A phenylalanine at the end of a helix marks this site on a putative HIT family hydrolase from Alphaproteobacteria. Around it lie loops and a second helix bearing several basic side chains. The binder is a 75-residue minibinder that meets this surface mainly with its β-strands.

Target sequence: MFKLNERIDNDTFEICELSLCKVLLMNDAQYPWIILVPMIEGMTEMHHIPQEKQAELYKNINQASEIMERLFAPKSLNVAALGNVVSQLHIHVVARFETDIAWPGPIWGQHPAQPYQNDERLNKLKEAFQQLQSRS

Starting binder: MRIRITFEDGSVEVIPVRDLEIEEDTPERTVVRFRDEDGNRNQLALAYFDDGEVLLSWVNNGTLLIASDVDVELE

The two are predicted to dock like this:
């Protein structure tokens, strides 16, 4: 039975579910930053995903990436899987700007997280993502 | 030249701008980049939805602001 890792759950807000992945917003208002968690028990690496589901994983990553581009018009996206602290497979999709606080470095390990301060704005972001997801 | 942002609660932000560029202006979104009076780069992106909703993202000197149902005008 698939269960979201407790540390991921504590650090994020749920946005939606795609065909294979749960989409979560990282609680760091410094970056538009989501993670995708394939809803498959026991997955730790992208290549361990059953062969028949690997195309669906890529489709979910593309869907989320297109939404992030549509919403934020970033200079670039950073897409990564980093499993050293939390081994449950989760794929980061981060919208990056030349003016963001970590540019041009990666965001991991650079600055303390700054939690979202306004639940209304957080809810509006979730709703916008959900609306765009339903069109794809 | 100034950008006026009217938020859903009626509050207003007025930003004096220079070097304004419209990077994109489509039915799906508008992207504007500019320098503020301190010389810092800014980006406003407005994402438009079929139901008439608008999502603003504003990136300014390491800060990201997200708001919905805003009205943005160039003065």
């Amino acid at each position: 039975m698939f269960k979201l890792n407790e540390r991921i759950d504590n650090d994020t807000f749920e946005i939606c579910e795609l065909s294979l992945c749960k989409v979560l917003l990282m609680n760091d208002a410094q970056y538009p930053w989501i993670i995708l968690v394939p809803m498959i028990e026991g997955m730790t690496e992208m290549h361990h995903i059953p062969q028949e589901k690997q195309a669906e994983l890529y489709k979910n990553i593309n869907q989320a990436s297109e939404i992030m581009e549509r919403l934020f018009a970033p200079k670039s996206l950073n897409v990564a899987a980093l499993g050293n602290v939390v081994s449950q497979l989760h794929i980061h999709v981060v919208a990056r700007f030349e003016t963001d606080i970590a540019w041009p470095g990666p965001i991991w390990g650079q600055h303390p997280a700054q939690p979202y301060q306004n639940d209304e704005r957080l809810n509006k972001l979730k709703e916008a993502f959900q609306q765009l997801q339903s069109r794809s | 030249m100034r950008i006026r942002i009217t938020f859903e609660d009626g509050s207003v932000e007025v930003i004096p701008v220079r070097d304004l560029e419209i990077e994109e202006d489509t039915p799906e979104r508008t992207v504007v980049r500019f320098r503020d009076e301190d010389g810092n780069r800014n980006q406003l992106a407005l994402a438009y939805f079929d139901d008439g909703e608008v999502l603003l993202s504003w990136v300014n000197n390491g800060t990201l602001l997200i708001a919905s149902d805003v009205d943005v005008e160039l003065e």

All structures here are predicted, and the changes in binding are computed from them rather than measured. Each round makes one or more swaps in the working design, the best binder so far.

## Round 1: A47->L and I66->V

With A47->L on strand 5 and I66->V on strand 7, the binder is predicted to bind much more tightly. A47 touches target L71, whereas the longer leucine reaches target R70 and L132. Valine keeps isoleucine's contacts with target F72 and L125. Binder D51 and E53 also gain salt bridges to target R135, although backbone hydrogen bonds to target R70 disappear. Neither swap can take sole credit, and both carry forward.

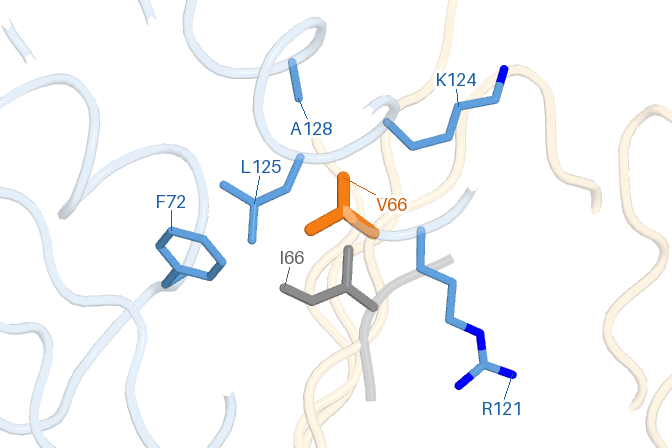
I66->V beside target F72 and L125, with the old side chain gray, the new one orange and target residues blue. In every panel, a dashed line is a polar contact in that particular model; the discussion ignores those that don't recur across predictions.

## Round 2: V59->Q

On strand 6, V59->Q is expected to reduce affinity. Both side chains rest against target F97, but a polar amide probably suits that ring less well than valine's methyl groups do. The salt bridge from binder R41 to target E98 also breaks. V59 stays.

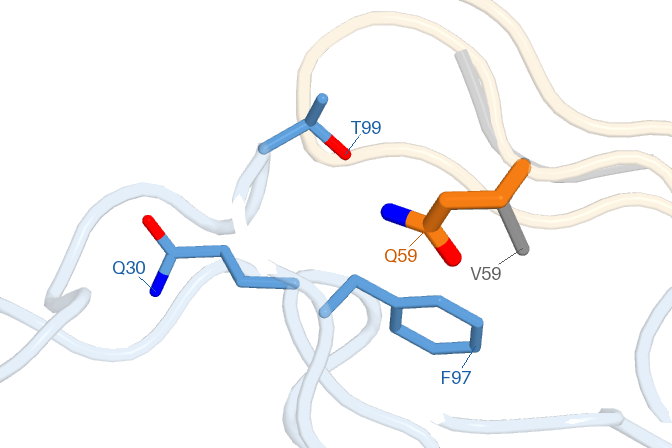
V59->Q near target Q30, F97 and T99.

## Round 3: S57->N

The strand 6 swap S57->N gives a design predicted to bind much more weakly. Like serine, asparagine hydrogen-bonds to the backbone of target L71 and touches target F72, so these contacts do not explain the drop. The extra bulk may shift the sheet, since binder D51 and E53 lose their salt bridges to target R135. Serine is kept.

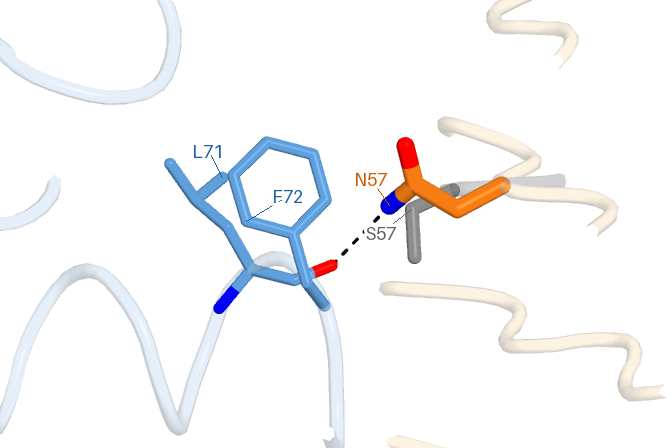
S57->N with target L71 and F72.

## Round 4: L55->P

L55->P, also on strand 6, is expected to reduce affinity sharply. Leucine lies against target A128, which proline only grazes. Proline also lacks a backbone NH and fits β-strands poorly, so it may disturb the sheet as well as the packing. The working design keeps L55.

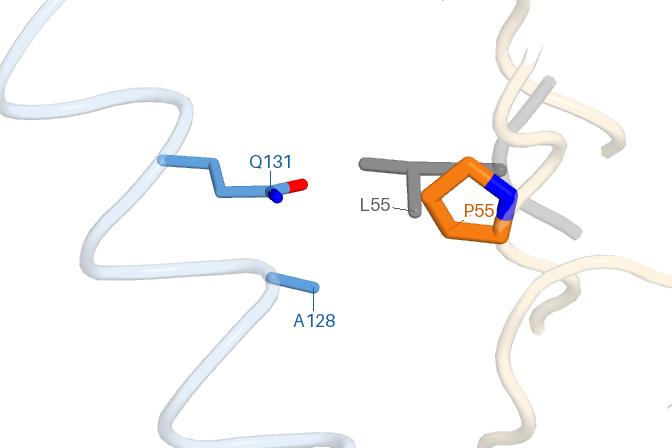
L55->P opposite target A128 and Q131.

## Round 5: A45->D

After A45->D on strand 5, the binder is predicted to bind far more weakly. Alanine makes only light contact with target L71 and A73. The aspartate variant cannot be placed reliably on the target, so its contacts are unknown, though burying an unpaired charge is a plausible cost. The swap is dropped.

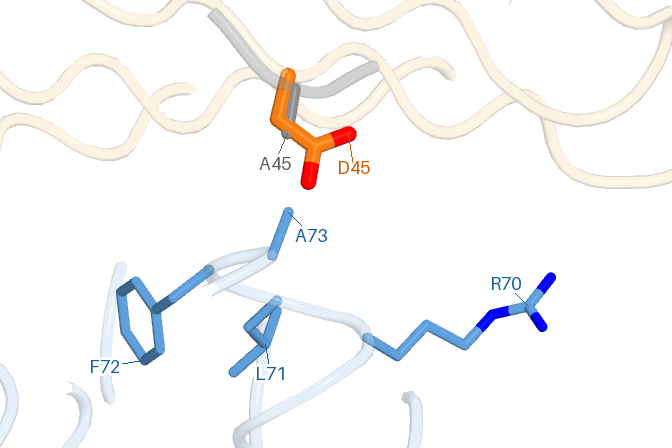
A45->D near target L71, F72 and A73.

## Round 6: N61->P

The loop swap N61->P is expected to enhance affinity. Both residues merely brush target T99, so direct contact explains little. Nearby, binder L64 trades target L125 for target Y31. Proline restricts the backbone and may hold the loop between strands 6 and 7 in a useful shape. P61 joins the working design.

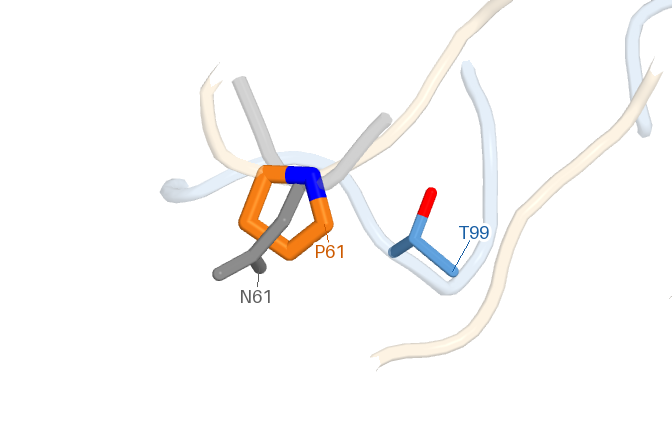
N61->P next to target T99.

## Round 7: L64->M

With L64->M on strand 7, the design is predicted to bind more weakly. Leucine nestles against target Y31, P32 and F72. Methionine gives up Y31 and extends to target Y116 and L125. Its longer reach may not make up for greater flexibility and the loss of a branched shape. L64 remains.

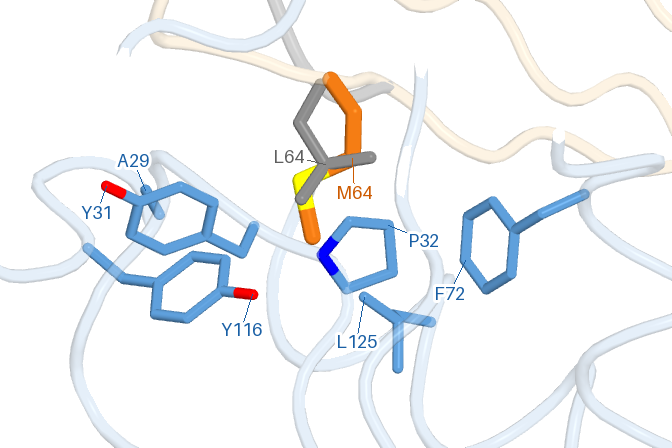
L64->M among target Y31, P32, F72, Y116 and L125.

## Round 8: E53->P and L65->V

Together, E53->P on strand 6 and L65->V on strand 7 are expected to reduce affinity. Proline forfeits glutamate's hydrogen bond to target Q131 and its salt bridge to target R135, while valine makes fuller contact with target R121 than leucine does. The lost polar bonds are a likely cause, but the swaps are not tested separately. Neither is kept.

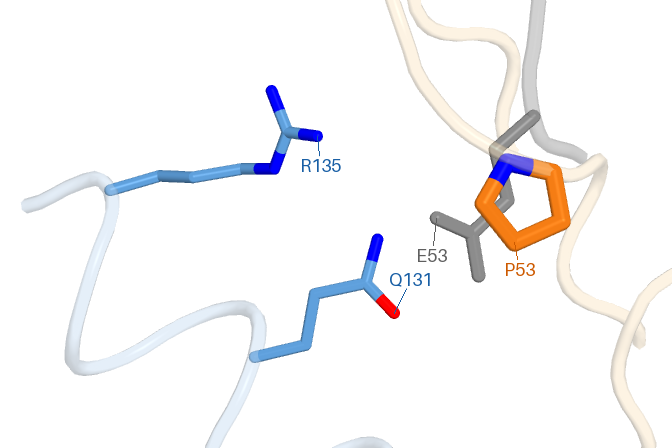
E53->P beside target Q131 and R135.

## Round 9: V59->Q

V59->Q returns, now alongside P61, and the variant is predicted to bind more weakly. Glutamine keeps valine's contact with target F97 and this time also touches and hydrogen-bonds to target T99. A new hydrogen bond need not be a net gain, because an amide must give up water to form it. Valine stays.

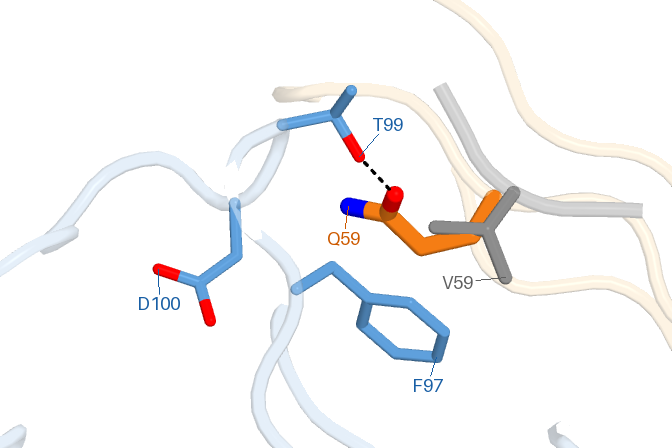
V59->Q with target F97, T99 and D100.

## Round 10: L55->I and P61->A

Pairing L55->I on strand 6 with the loop swap P61->A is expected to reduce affinity. Position 55 still meets target A128 and position 61 still skims target T99, so the contacts offer no explanation. A looser loop or the altered branching could be responsible. Both swaps are set aside.

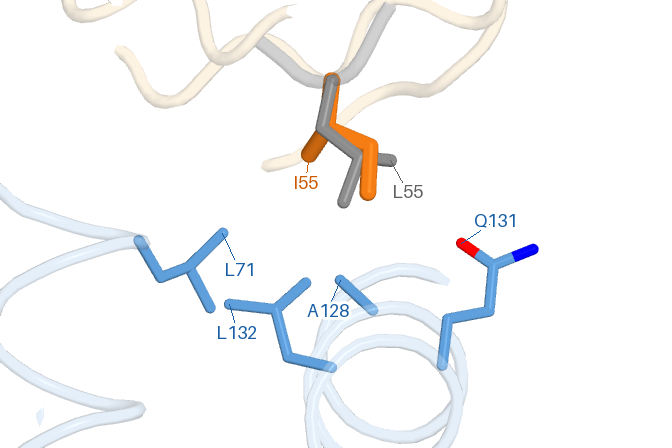
L55->I near target L71, A128 and L132.

## Round 11: A45->V

Carrying A45->V on strand 5, the binder is predicted to bind more tightly. Alanine scarcely reaches target L71 and A73, whereas valine presses against target F72. Binder L47 and S57 also settle onto target L71. Read with the aspartate of round 5, this suggests a small nonpolar gap that valine, a good strand former, can fill. V45 enters the working design.

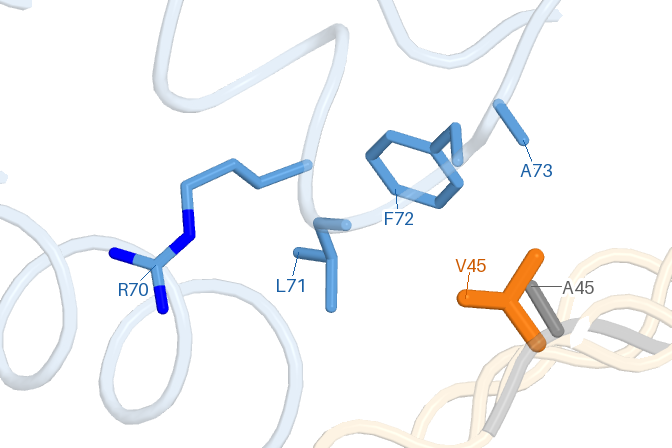
A45->V facing target L71, F72 and A73.

## Round 12: L55->M

L55->M on strand 6 leaves predicted affinity about the same. Methionine keeps leucine's contact with target A128 and adds target L71, Q131 and L132. However, binder V66 loses its packing against target K124, and binder S68 its hydrogen bond to that lysine. Gains and losses may cancel, and the working design retains leucine.

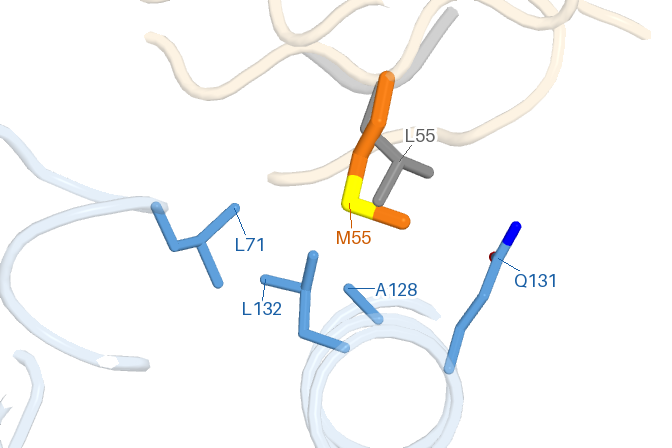
L55->M among target L71, A128, Q131 and L132.

## Round 13: E53->D and V66->I

Combining E53->D on strand 6 with V66->I on strand 7 is expected to reduce affinity greatly. Aspartate has glutamate's charge but is one carbon shorter, and it loses the bonds to target Q131 and R135. Isoleucine loses valine's contact with target L71, and binder S57 stops packing there too. This round alone cannot divide the cost between the swaps, and neither carries forward.

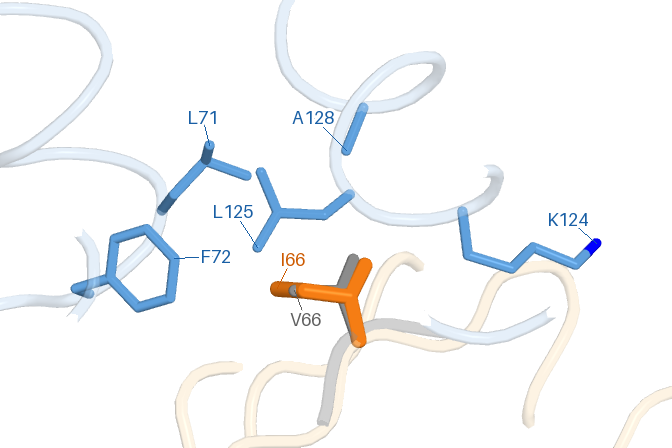
V66->I with target L71, F72, K124 and L125.

## Round 14: E8->Q and L47->K

With E8->Q in a loop and L47->K on strand 5, the design is predicted to bind much more weakly. Beforehand, E8 forms a salt bridge with target K124, and L47 lies against target R70, L71 and L132. Afterward, no dependable arrangement of the complex emerges. Removing the acid could hurt, as could placing a positive charge beside leucines and an arginine. Both swaps are discarded.

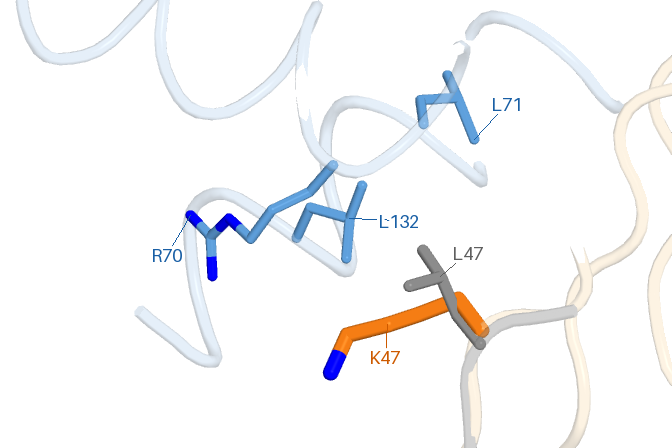
L47->K near target R70, L71 and L132.

## Round 15: V59->R and L65->F

V59->R on strand 6 and L65->F on strand 7 are jointly expected to reduce affinity. Arginine still touches target F97, reaches target D100 and hydrogen-bonds to target T99, while phenylalanine takes leucine's place against target R121. Yet binder R41 loses its salt bridge to target E98, and binder Q43 its hydrogen bond to the backbone of target A73. The larger residues may unsettle their neighbors, and neither is adopted.

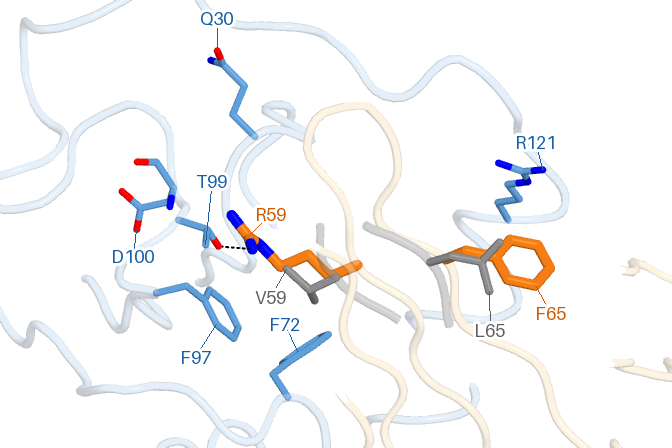
V59->R and L65->F with target F97, T99, D100 and R121.

## Round 16: L64->W

The strand 7 variant L64->W is predicted to bind more weakly. Leucine now sits against target A29, Y31, P32 and F72. Tryptophan keeps the last three, adds target Y116 and L125, and forms hydrogen bonds with target A29 and R121. Meanwhile, binder V66 loses target K124 and L125, suggesting that the large ring gains its contacts at a neighbor's expense. Leucine is retained.

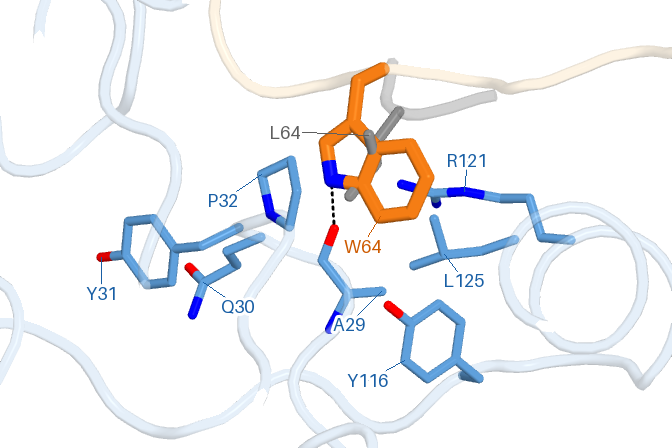
L64->W amid target A29, Y31, P32, Y116, R121 and L125.

## Round 17: L64->S

At the same position, L64->S is expected to reduce affinity substantially. All of leucine's packing against target A29, Y31, P32 and F72 disappears. New hydrogen bonds to target R121, from binder T63 and the backbone of S64, apparently cannot compensate for uncovering that nonpolar patch. L64 stays.

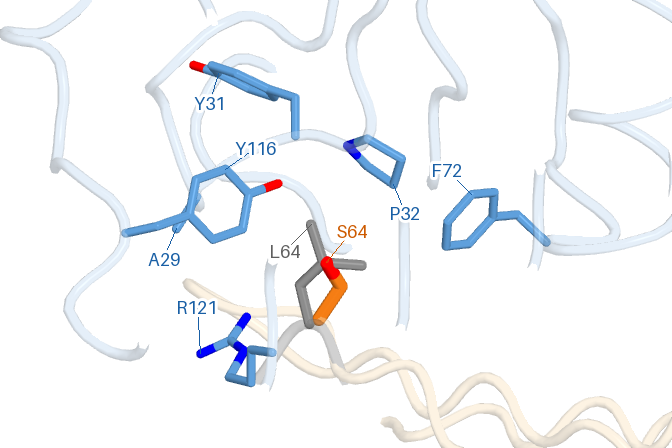
L64->S near target A29, Y31, P32, F72 and R121.

## Round 18: D51->W

With the loop swap D51->W, the binder is predicted to bind more weakly. Aspartate's salt bridge to target R135 gives way to tryptophan packing against the same arginine, which also loses its contacts with binder F49 and E53. Aromatic rings can pair well with arginine, but this one seems better served by acids. D51 is kept.

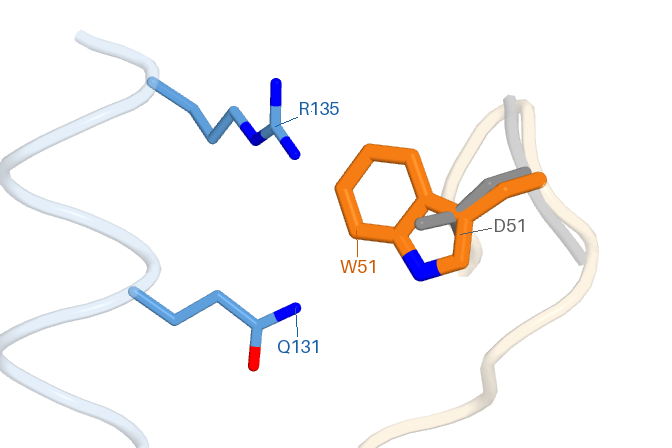
D51->W beside target Q131 and R135.

## Round 19: V66->I

On its own, V66->I on strand 7 is expected to reduce affinity. Isoleucine keeps target F72, K124 and L125, but neither it nor binder S57 now rests against target L71. The extra methyl group may prevent a close fit, and valine stays. The penalty is smaller than in round 13, implying that E53->D adds a cost of its own there.

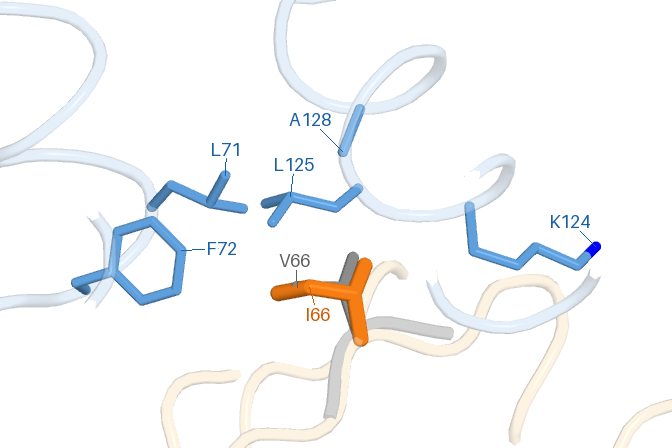
V66->I facing target L71, F72, K124 and L125.

## What the target asks of a binder

The best design overall is the working design from round 11. It carries A45->V, A47->L, N61->P and I66->V, has a confidently modelled interface, and is predicted to bind much more tightly than the starting binder.

Final binder: MRIRITFEDGSVEVIPVRDLEIEEDTPERTVVRFRDEDGNRNQLVLLYFDDGEVLLSWVNPGTLLVASDVDVELE

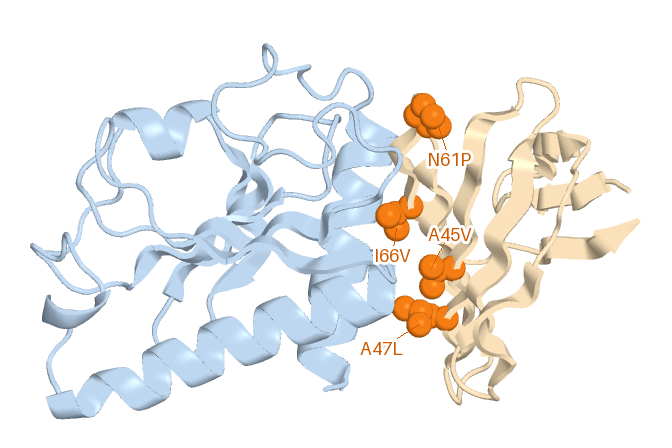
The final complex, with the target pale blue, the binder pale orange and the side chains that differ from the start as orange spheres.

The predictions favor a closely fitted nonpolar core around target L71 and F72, built from valines at binder positions 45 and 66 and leucines at 47 and 64, with a small hydrogen-bonding serine at 57. Beside this core, they favor leucine or methionine at binder position 55 against target A128, valine at 59 against target F97, and proline in the loop at 61.

At the rim, they favor acids that reach the target's basic residues, especially binder D51 and E53 at target R135. The modelled interface also pairs binder E8 with target K124 and binder R41 with target E98, while binder R29 and Q43 hydrogen-bond to the target backbone, though none of these four is tested alone.

The same predictions argue against charges in the core, proline in strand 6, polar replacements for binder V59, and much larger or smaller residues in place of binder L64. They tend to favor side chains that fill the available space while leaving their neighbors' contacts intact.